# Shaping a nanobody against an ArnR1-like winged helix domain

A lysine flanked by two glutamates marks this site, placing a positive charge between negative ones where a helix gives way to a loop. Nearby lie leucines and a second helix bearing both greasy and charged side chains. The target is an ArnR1-like winged helix-turn-helix domain-containing protein from Planctomycetia, possibly one domain of it, and the binder is a 113-residue nanobody.

Target sequence: MNRLLPKPQRSVLRTFHQYLMEPREMLCFWGAGWDKHHLALEELVEKELLVREKRPGAYSLTKAGFEMMRECERTGA

Starting nanobody: DVQLVESGGGLVQPGGSLRLSCAASESIVSTSSMAWYRQGPGEQRELVAVIFSRGKIEYADSVKGRFTISRDNAKNMVYLLMSNLRPEDTAVYYCNRLAGSPWGQGTQVTVSS

Modelled complex:
């Protein structure tokens, strides 16, 4: 099965999906969640799938990020 | 409803090249993330290449270096240039918006010696 995103990045997008995030809604990462996800969060910002918000640890989906999140859920990845 | 028409498939020998085209019925190519998918015999449809709405491109590892996605916003077209084709690339190829529906009929690519 071909995957465009590495598993850590897909795990972050799944987290956004579990919280029912829409584009521009902030999700905050802290403590163990930050330790687990921070590298993948920044990689997704570099790919323009997330935006790093002004509030520390907060990220939001771009339109493209939301589309990719939905694609990952469609494939079960 | 967006309608998608894939074309350019065919029978080719291993190592050959094909260029697939995707025509969309609405002006969505410039404003949407567009993708190519493929479905081989007995397999689930899988994502092959994405061109995101702002232009960034990602490929599945299995096709990196051999396939090139591109678009022509003025013609509302998306393309997939496939080079150095292998038998495992045999599939029906579909284009769509990322996570989009409905699907077109696809275009068959068969790589066989």
């Amino acid at each position: 099965m071909n995957r465009l995103l590495p598993k850590p990045q897909r795990s972050v997008l799944r987290t956004f999906h579990q919280y029912l995030m829409e584009p521009r809604e902030m999700l905050c990462f802290w403590g163990a969640g930050w330790d687990k996800h921070h590298l993948a969060l920044e990689e997704l910002v570099e790919k323009e799938l997330l935006v790093r918000e002004k509030r520390p640890g907060a990220y939001s989906l771009t339109k493209a990020g939301f589309e990719m999140m939905r694609e990952c859920e469609r494939t079960g990845a | 409803d967006v309608q998608l028409v894939e074309s350019g498939g065919g029978l080719v020998q291993p190592g050959g090249s094909l260029r697939l085209s995707c025509a969309a019925s609405e002006s969505i190519v410039s404003t949407s993330s567009m993708a190519w998918y493929r479905q081989g015999p007995g397999e689930q449809r899988e994502l092959v290449a994405v061109i995101f709405s702002r232009g960034k491109i990602e490929y599945a590892d299995s096709v990196k270096g051999r396939f090139t996605i591109s678009r022509d916003n003025a013609k509302n077209m998306v393309y997939l240039l496939m080079s150095n084709l292998r038998p495992e690339d045999t599939a029906v190829y579909y284009c769509n918006r990322l996570a989009g529906s409905p699907w077109g009929q696809g275009t068959q690519v068969t790589v066989s010696s």

Residues are numbered sequentially along each chain, without an antibody numbering scheme. Every structure here is computed, and every effect is a prediction of interface quality rather than a measurement.

At the start, the binder's CDR2 lies against target K47, E48 and L49, while its CDR1 and CDR3 meet the helix carrying target E67, M68 and E71. Framework residues reach that helix too, along with target N2 and L4. Each candidate is made from the working design, the best so far, and compared with it.

## K56R/Y59G/G100E

What happens when CDR2 and CDR3 change together? Binder K56 packs against target K47, while binder Y59 and G100 only graze target L4 and R74, respectively. Predicted affinity decreases, and the candidate has no reliable placement on the target. The loss cannot be assigned to any one change.

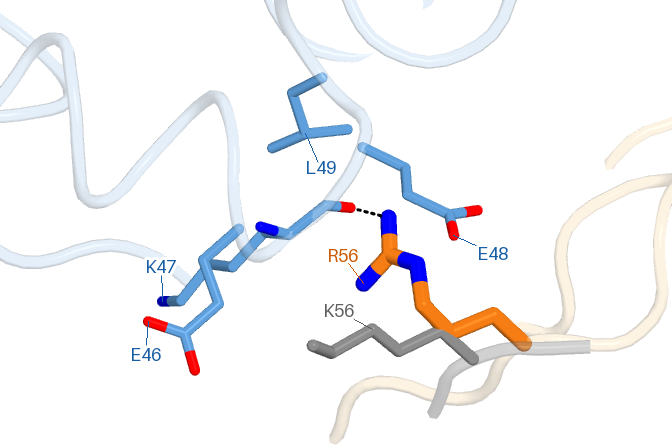
K56R is shown near target E46, K47, E48 and L49, with the old side chain gray, the new one orange and target residues blue, as in all the close-ups. Each close-up shows one of several predicted models, with close polar atoms joined by dashes; some don't hold up in repeat predictions, and the text doesn't count them.

## Y59W

How does a larger ring fare at binder position 59? The tyrosine there just brushes target L4. Computed binding goes down with tryptophan, and the docking becomes uncertain. So faint a contact hardly explains this; the tyrosine may instead support the nanobody's own structure.

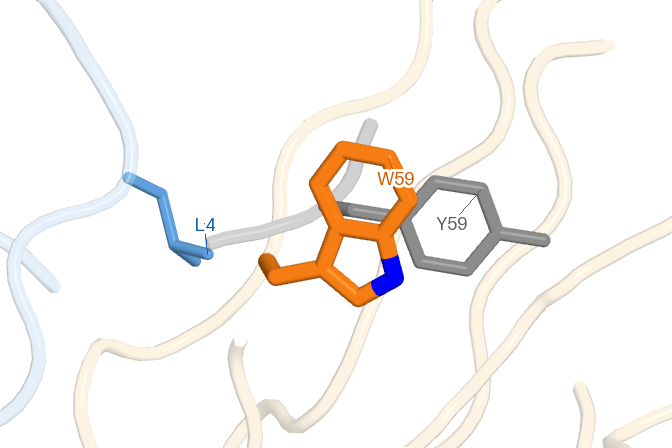
Y59W is shown with target L4.

## K56R

What does arginine at position 56 do alone? Binder K56 rests against target K47. The change is predicted to be damaging and leaves no dependable model of the complex. The charge stays positive, so the bulkier guanidinium group may fit poorly beside the target's lysine.

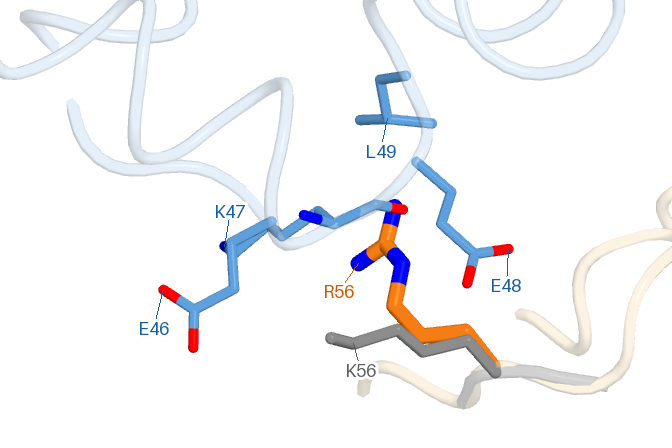
K56R, laid onto the earlier design's pose, is shown with target E46, K47, E48 and L49.

## S33A

What follows from removing a hydroxyl in CDR1? Binder S33 forms a hydrogen bond with target E67. Predicted affinity is lower with alanine, and the binder's position is unresolved. Alanine's side chain cannot make that bond, a plausible cause.

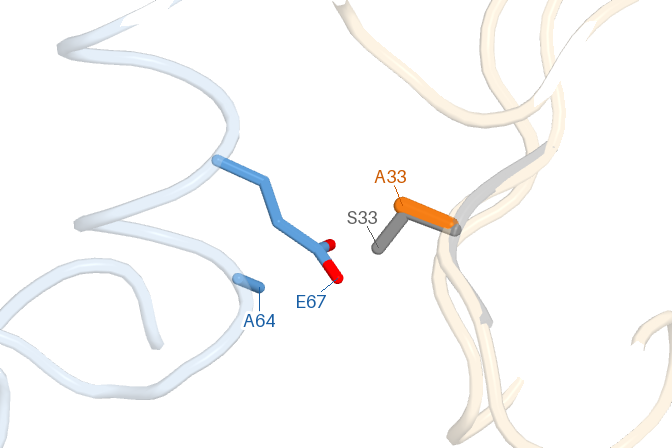
S33A, laid onto the earlier design's pose, is shown with target A64 and E67.

## R54K

How does lysine compare with arginine at position 54? Binder R54 makes a salt bridge with target E48. Predicted affinity increases, and this candidate becomes the working design.

K54 packs against target E46 and forms its salt bridge there instead. Binder Q44 now meets target R74, and binder D61 gains a backbone hydrogen bond to target N2 and packing against target R3. Such scattered differences suggest that the whole nanobody settles differently, so the benefit may extend beyond the new charge pair.

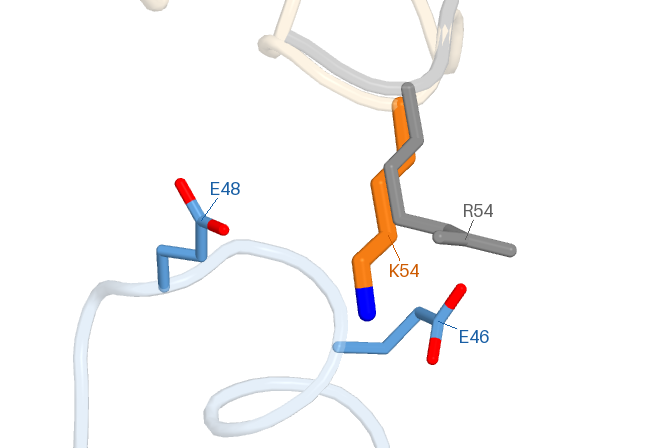
R54K is shown with target E46 and E48, the old binder laid onto the new pose.

## Y59L

What about an aliphatic side chain at position 59? Binder Y59 now skims target R3 and L4. Leucine is expected to reduce affinity, and no convincing complex emerges. With both a larger and a smaller replacement losing ground, tyrosine's particular shape may matter within the binder.

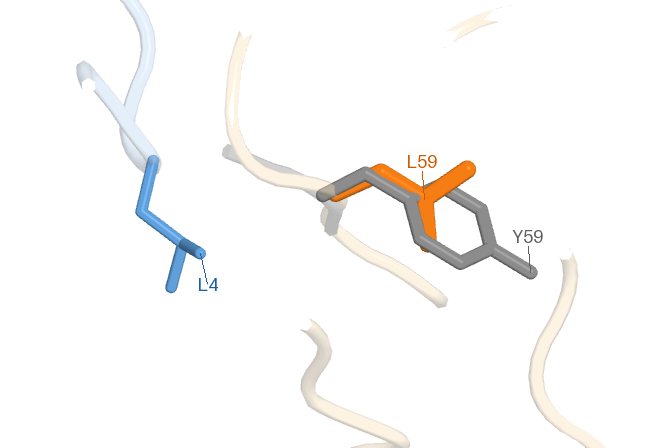
Y59L is shown with target L4.

## S33E

How does an acid fare at position 33? In the working design, binder S33 has only a glancing contact with target K47. Computed binding goes down sharply, with no trustworthy docking. Although that lysine offers an opposite charge, glutamate may be too long here, or be repelled by the target's nearby acids.

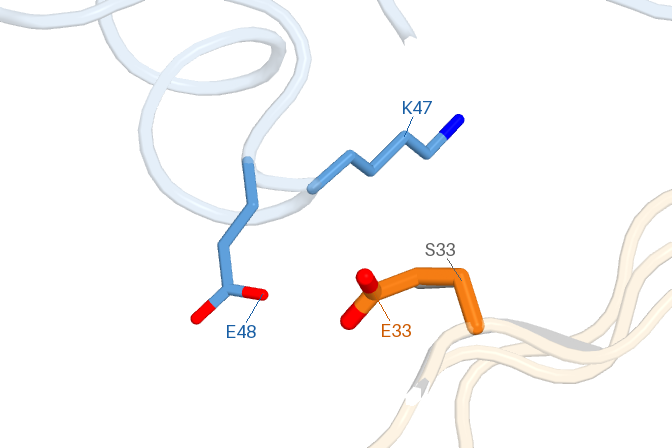
S33E, laid onto the earlier design's pose, is shown with target K47 and E48.

## A99G

What is the effect of removing a methyl group from CDR3? Binder A99 nestles against target K63, A64 and E67. Predicted affinity is far lower with glycine, and the arrangement of the chains is uncertain. Glycine probably gives up packing while also loosening the loop.

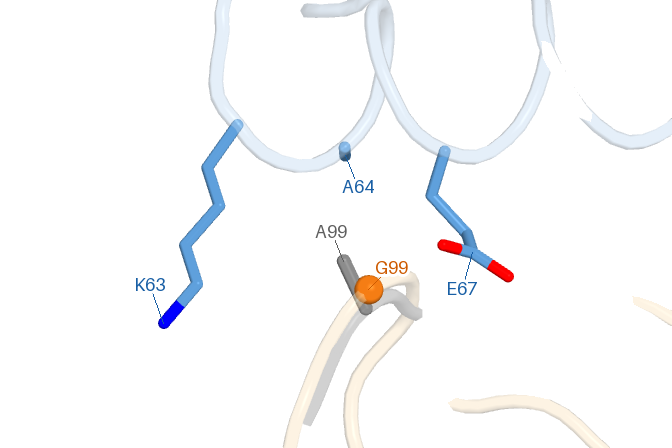
A99G is shown with target K63, A64 and E67.

## L98V

How does a shorter hydrophobic residue do at position 98? Binder L98 lies on target A64 and M68. Valine is predicted to be very damaging, and the binder finds no clear seat. Being a carbon smaller, it may fail to reach across this nonpolar patch.

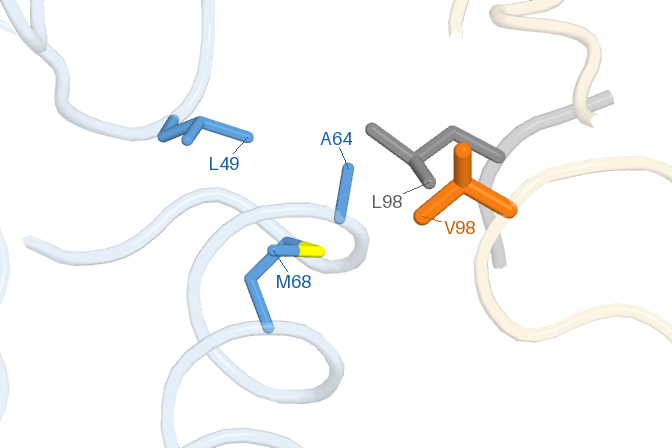
L98V is shown with target L49, A64 and M68.

## F52A

What happens without the ring at position 52? Binder F52 presses against target K47 and L49. Predicted affinity decreases steeply, and the complex cannot be modelled with confidence. The ring likely covers the leucine and the hydrocarbon stem of the lysine, which a methyl group cannot do.

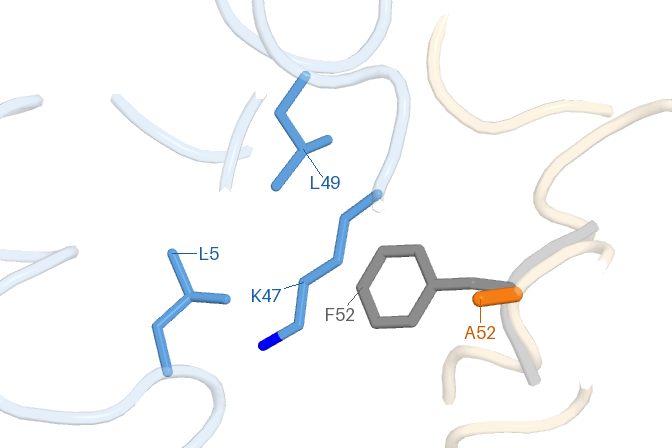
F52A is shown with target L5, K47 and L49.

## F52R/E58D/Y59N

How do these CDR2 changes act together? Binder F52 contacts target K47 and L49, and binder Y59 brushes target R3 and L4. Binder E58 packs on target L4 and P6 and forms a salt bridge with target K47. The combination is expected to reduce affinity greatly and yields no settled pose. Arginine may clash in charge with K47, and aspartate may fall short of it, but the effects cannot be separated.

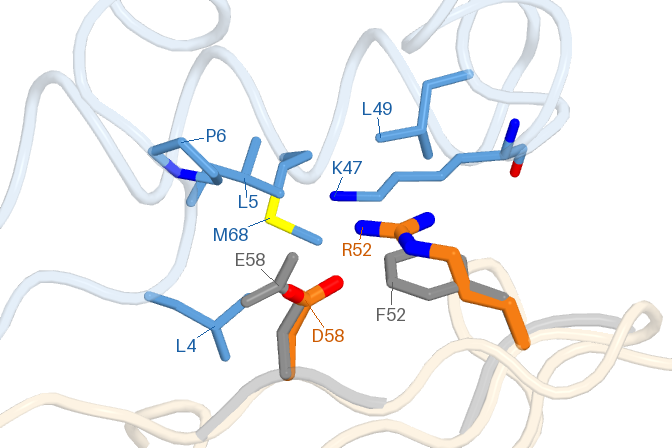
F52R and E58D, laid onto the earlier design's pose, are shown with target L4, L5, P6, K47, L49 and M68.

## S53R

What does a long, basic side chain do at position 53? Binder S53 hydrogen-bonds to target E48. Computed binding goes up by a large margin, and S53R joins R54K in the working design.

R53 lies along E48 and forms a salt bridge with it, giving this glutamate the positive partner it lost with R54K. That pairing probably outweighs the loss of binder Q44's contact with target R74 and binder D61's backbone hydrogen bond to target N2.

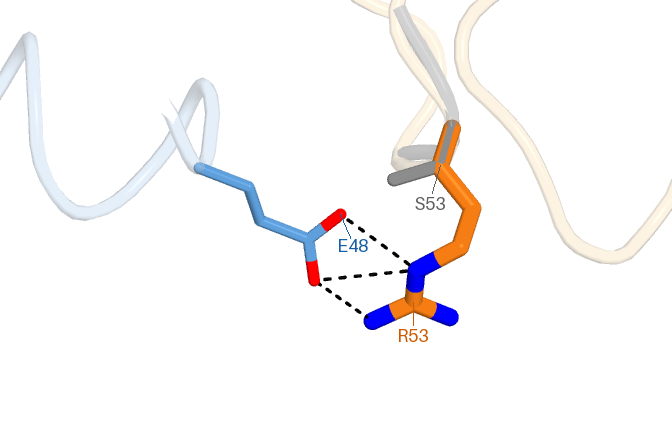
S53R is shown with target E48.

## L98I

How does leucine's isomer compare at position 98? Binder L98 sits against target A64 and M68. Isoleucine is predicted to be tolerated, with about the same affinity, and the working design keeps leucine. I98 covers the same residues, though binder E58 stops packing on target K47. Set beside valine, this suggests that size matters more here than branching.

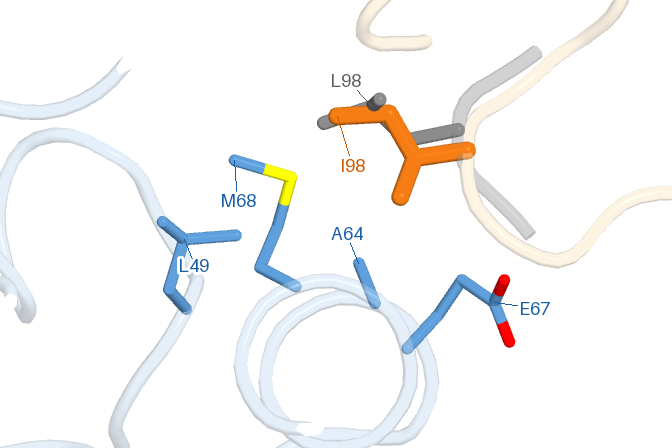
L98I is shown with target L49, A64, E67 and M68.

## S33L/R53N/Y59N

What comes of a leucine in CDR1 and asparagines in CDR2? Binder R53 has its salt bridge to target E48, while binder S33 grazes target K47 and binder Y59 grazes target R3 and L4. Predicted affinity is much lower.

L33 packs on target A64, N59 keeps the same faint contacts, and N53 holds E48 through packing and a neutral hydrogen bond. Binder E58 loses target P6, and binder A99 loses target K63. The missing salt bridge is a reasonable suspect, although any of the changes could contribute.

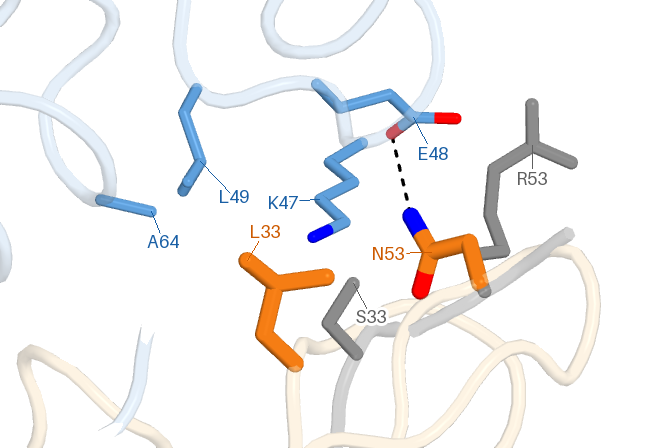
R53N and S33L are shown with target K47, E48, L49 and A64.

## G100P

What happens when CDR3 is stiffened? Binder G100 has no consistent contact with the target. Proline is predicted to be strongly damaging and leaves the docking in doubt. No lost contact of the glycine explains this; proline may restrict the backbone in a way that this version of the binder cannot accommodate.

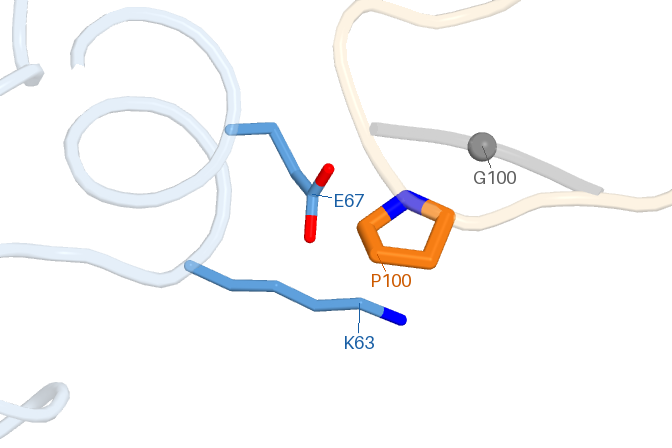
G100P, laid onto the earlier design's pose, is shown with target K63 and E67.

## F52I/K56E/E58Q

How does reworking the residues around target K47 play out? Binder F52 packs on it and on target L49, and binder K56 only just reaches it. Binder E58 pairs with its charge and packs against it and target L4 and P6. Computed binding goes down heavily, with no credible placement. Losing the ring or the acid at 58 could each be costly, but no change is isolated.

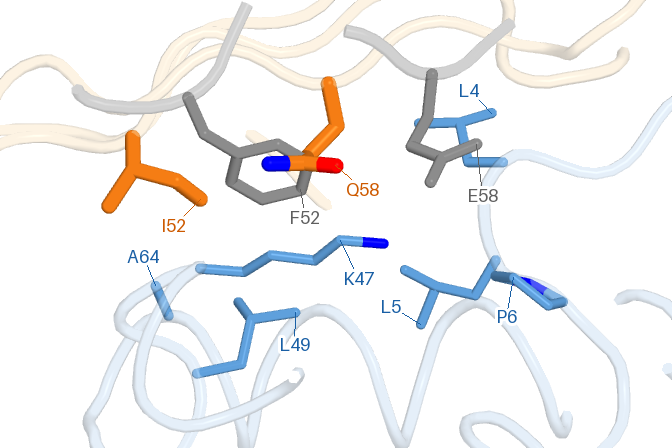
E58Q and F52I are shown with target L4, L5, P6, K47, L49 and A64.

## K56L/L98I/G100P

What do leucine, isoleucine and proline do in combination? Binder K56 scarcely meets target K47, binder L98 covers target A64 and M68, and binder G100 has no steady partner. Predicted affinity is higher, and the working design takes on all three changes.

L56 packs against K47, I98 retains A64 and M68, and P100 rests on target E67. Binder K54 gains packing with target E48, while binder A99 loses target K63 and E67. Leucine may suit the stem of K47 without repelling its charge, but K56L is never tested alone. Since L98I alone is neutral and G100P alone is very damaging in the predictions, the changes appear to depend on one another.

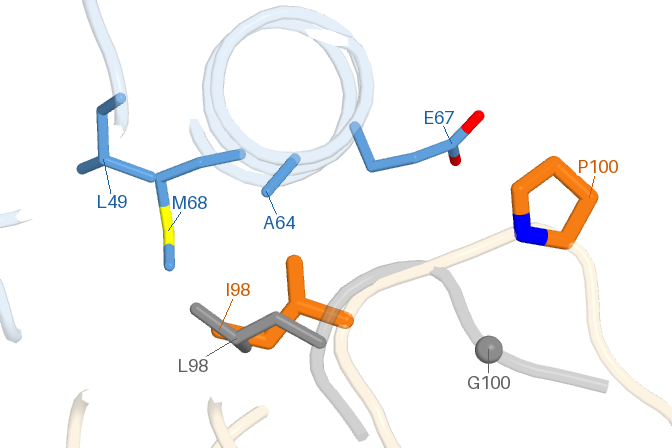
L98I and G100P are shown with target L49, A64, E67 and M68.

## E58I

How does a hydrophobic residue fare at position 58? Binder E58 packs against target L4, P6 and K47, with a salt bridge to the lysine. Isoleucine is expected to reduce affinity severely, and no well-defined complex results. It might suit L4 and P6, but it cannot pair with K47's charge, which is the likely cost.

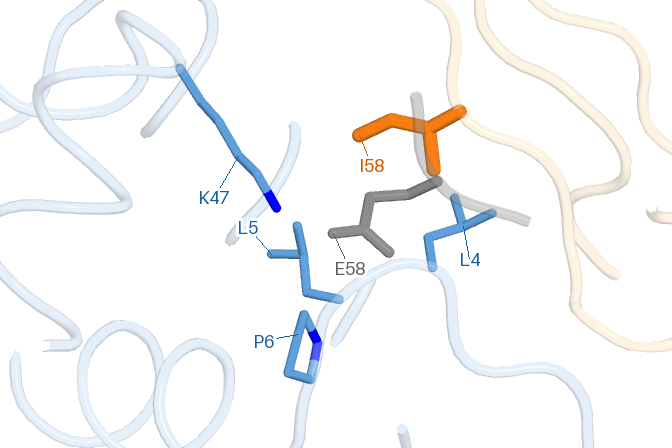
E58I is shown with target L4, L5, P6 and K47.

## S33D

What does a short acid do at position 33? Binder S33 lightly touches target K47. Predicted affinity decreases markedly. D33 only grazes target L49 and A64, although binder K54 gains a salt bridge to target E48. These contacts do not readily explain the drop; a carboxylate beside nonpolar residues may shed water without finding a partner.

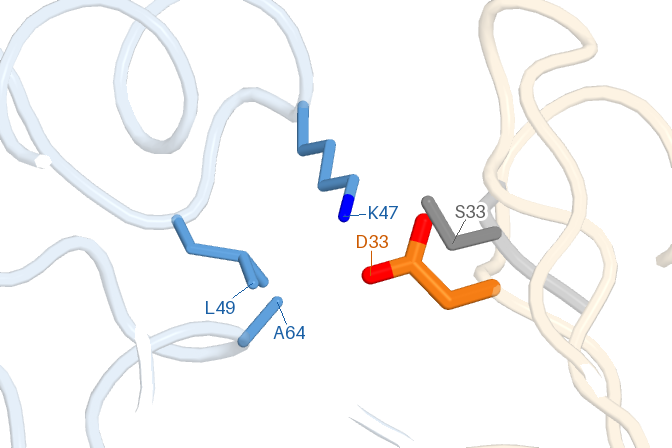
S33D is shown with target K47, L49 and A64.

## The final design

The best design overall carries S53R/R54K/K56L/L98I/G100P. Its predicted affinity is far higher than that of the starting nanobody, and its interface is modelled with confidence.

Final nanobody: DVQLVESGGGLVQPGGSLRLSCAASESIVSTSSMAWYRQGPGEQRELVAVIFRKGLIEYADSVKGRFTISRDNAKNMVYLLMSNLRPEDTAVYYCNRIAPSPWGQGTQVTVSS

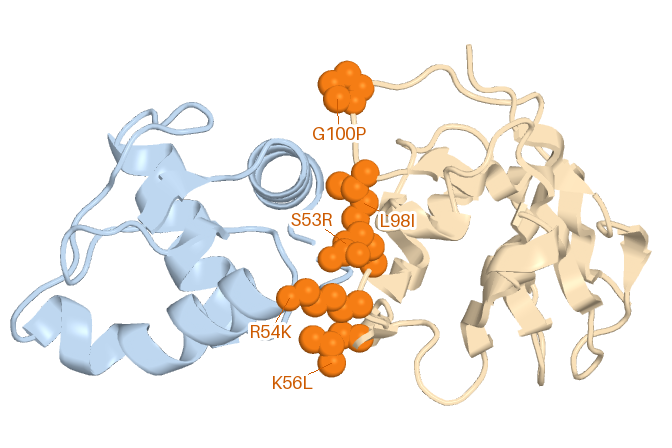
The whole final complex is shown with the target pale blue, the binder pale orange and the side chains that differ from the start as orange spheres.

## What this target wants from a binder

The predictions favor a CDR2 that matches both the charges and the nonpolar surfaces around target K47 and E48. That means arginine at binder 53 to pair with E48, lysine rather than arginine at 54, glutamate at 58 to pair with K47, and phenylalanine at 52 to cover K47 and L49.

In CDR3, they favor leucine or isoleucine at 98 against target A64 and M68, and alanine over glycine at 99. Leucine at 56 and proline at 100 are supported only as a set with I98.

The framework also carries the modelled interface. Binder L47 packs on target L4, M68 and E71, with V50 of CDR2 joining it at L4. Binder E46, D61 and S62 hydrogen-bond to target N2 or R3, and binder R45 makes a backbone hydrogen bond with target R74. These positions are untested.

The predictions argue against shrinking binder 52, 98 or 99, removing the acid at 58, placing arginine at 56, or adding proline at 100 alone. They also favor keeping binder S33 and Y59: both end up barely touching the target, yet every candidate that replaces either has lower predicted affinity.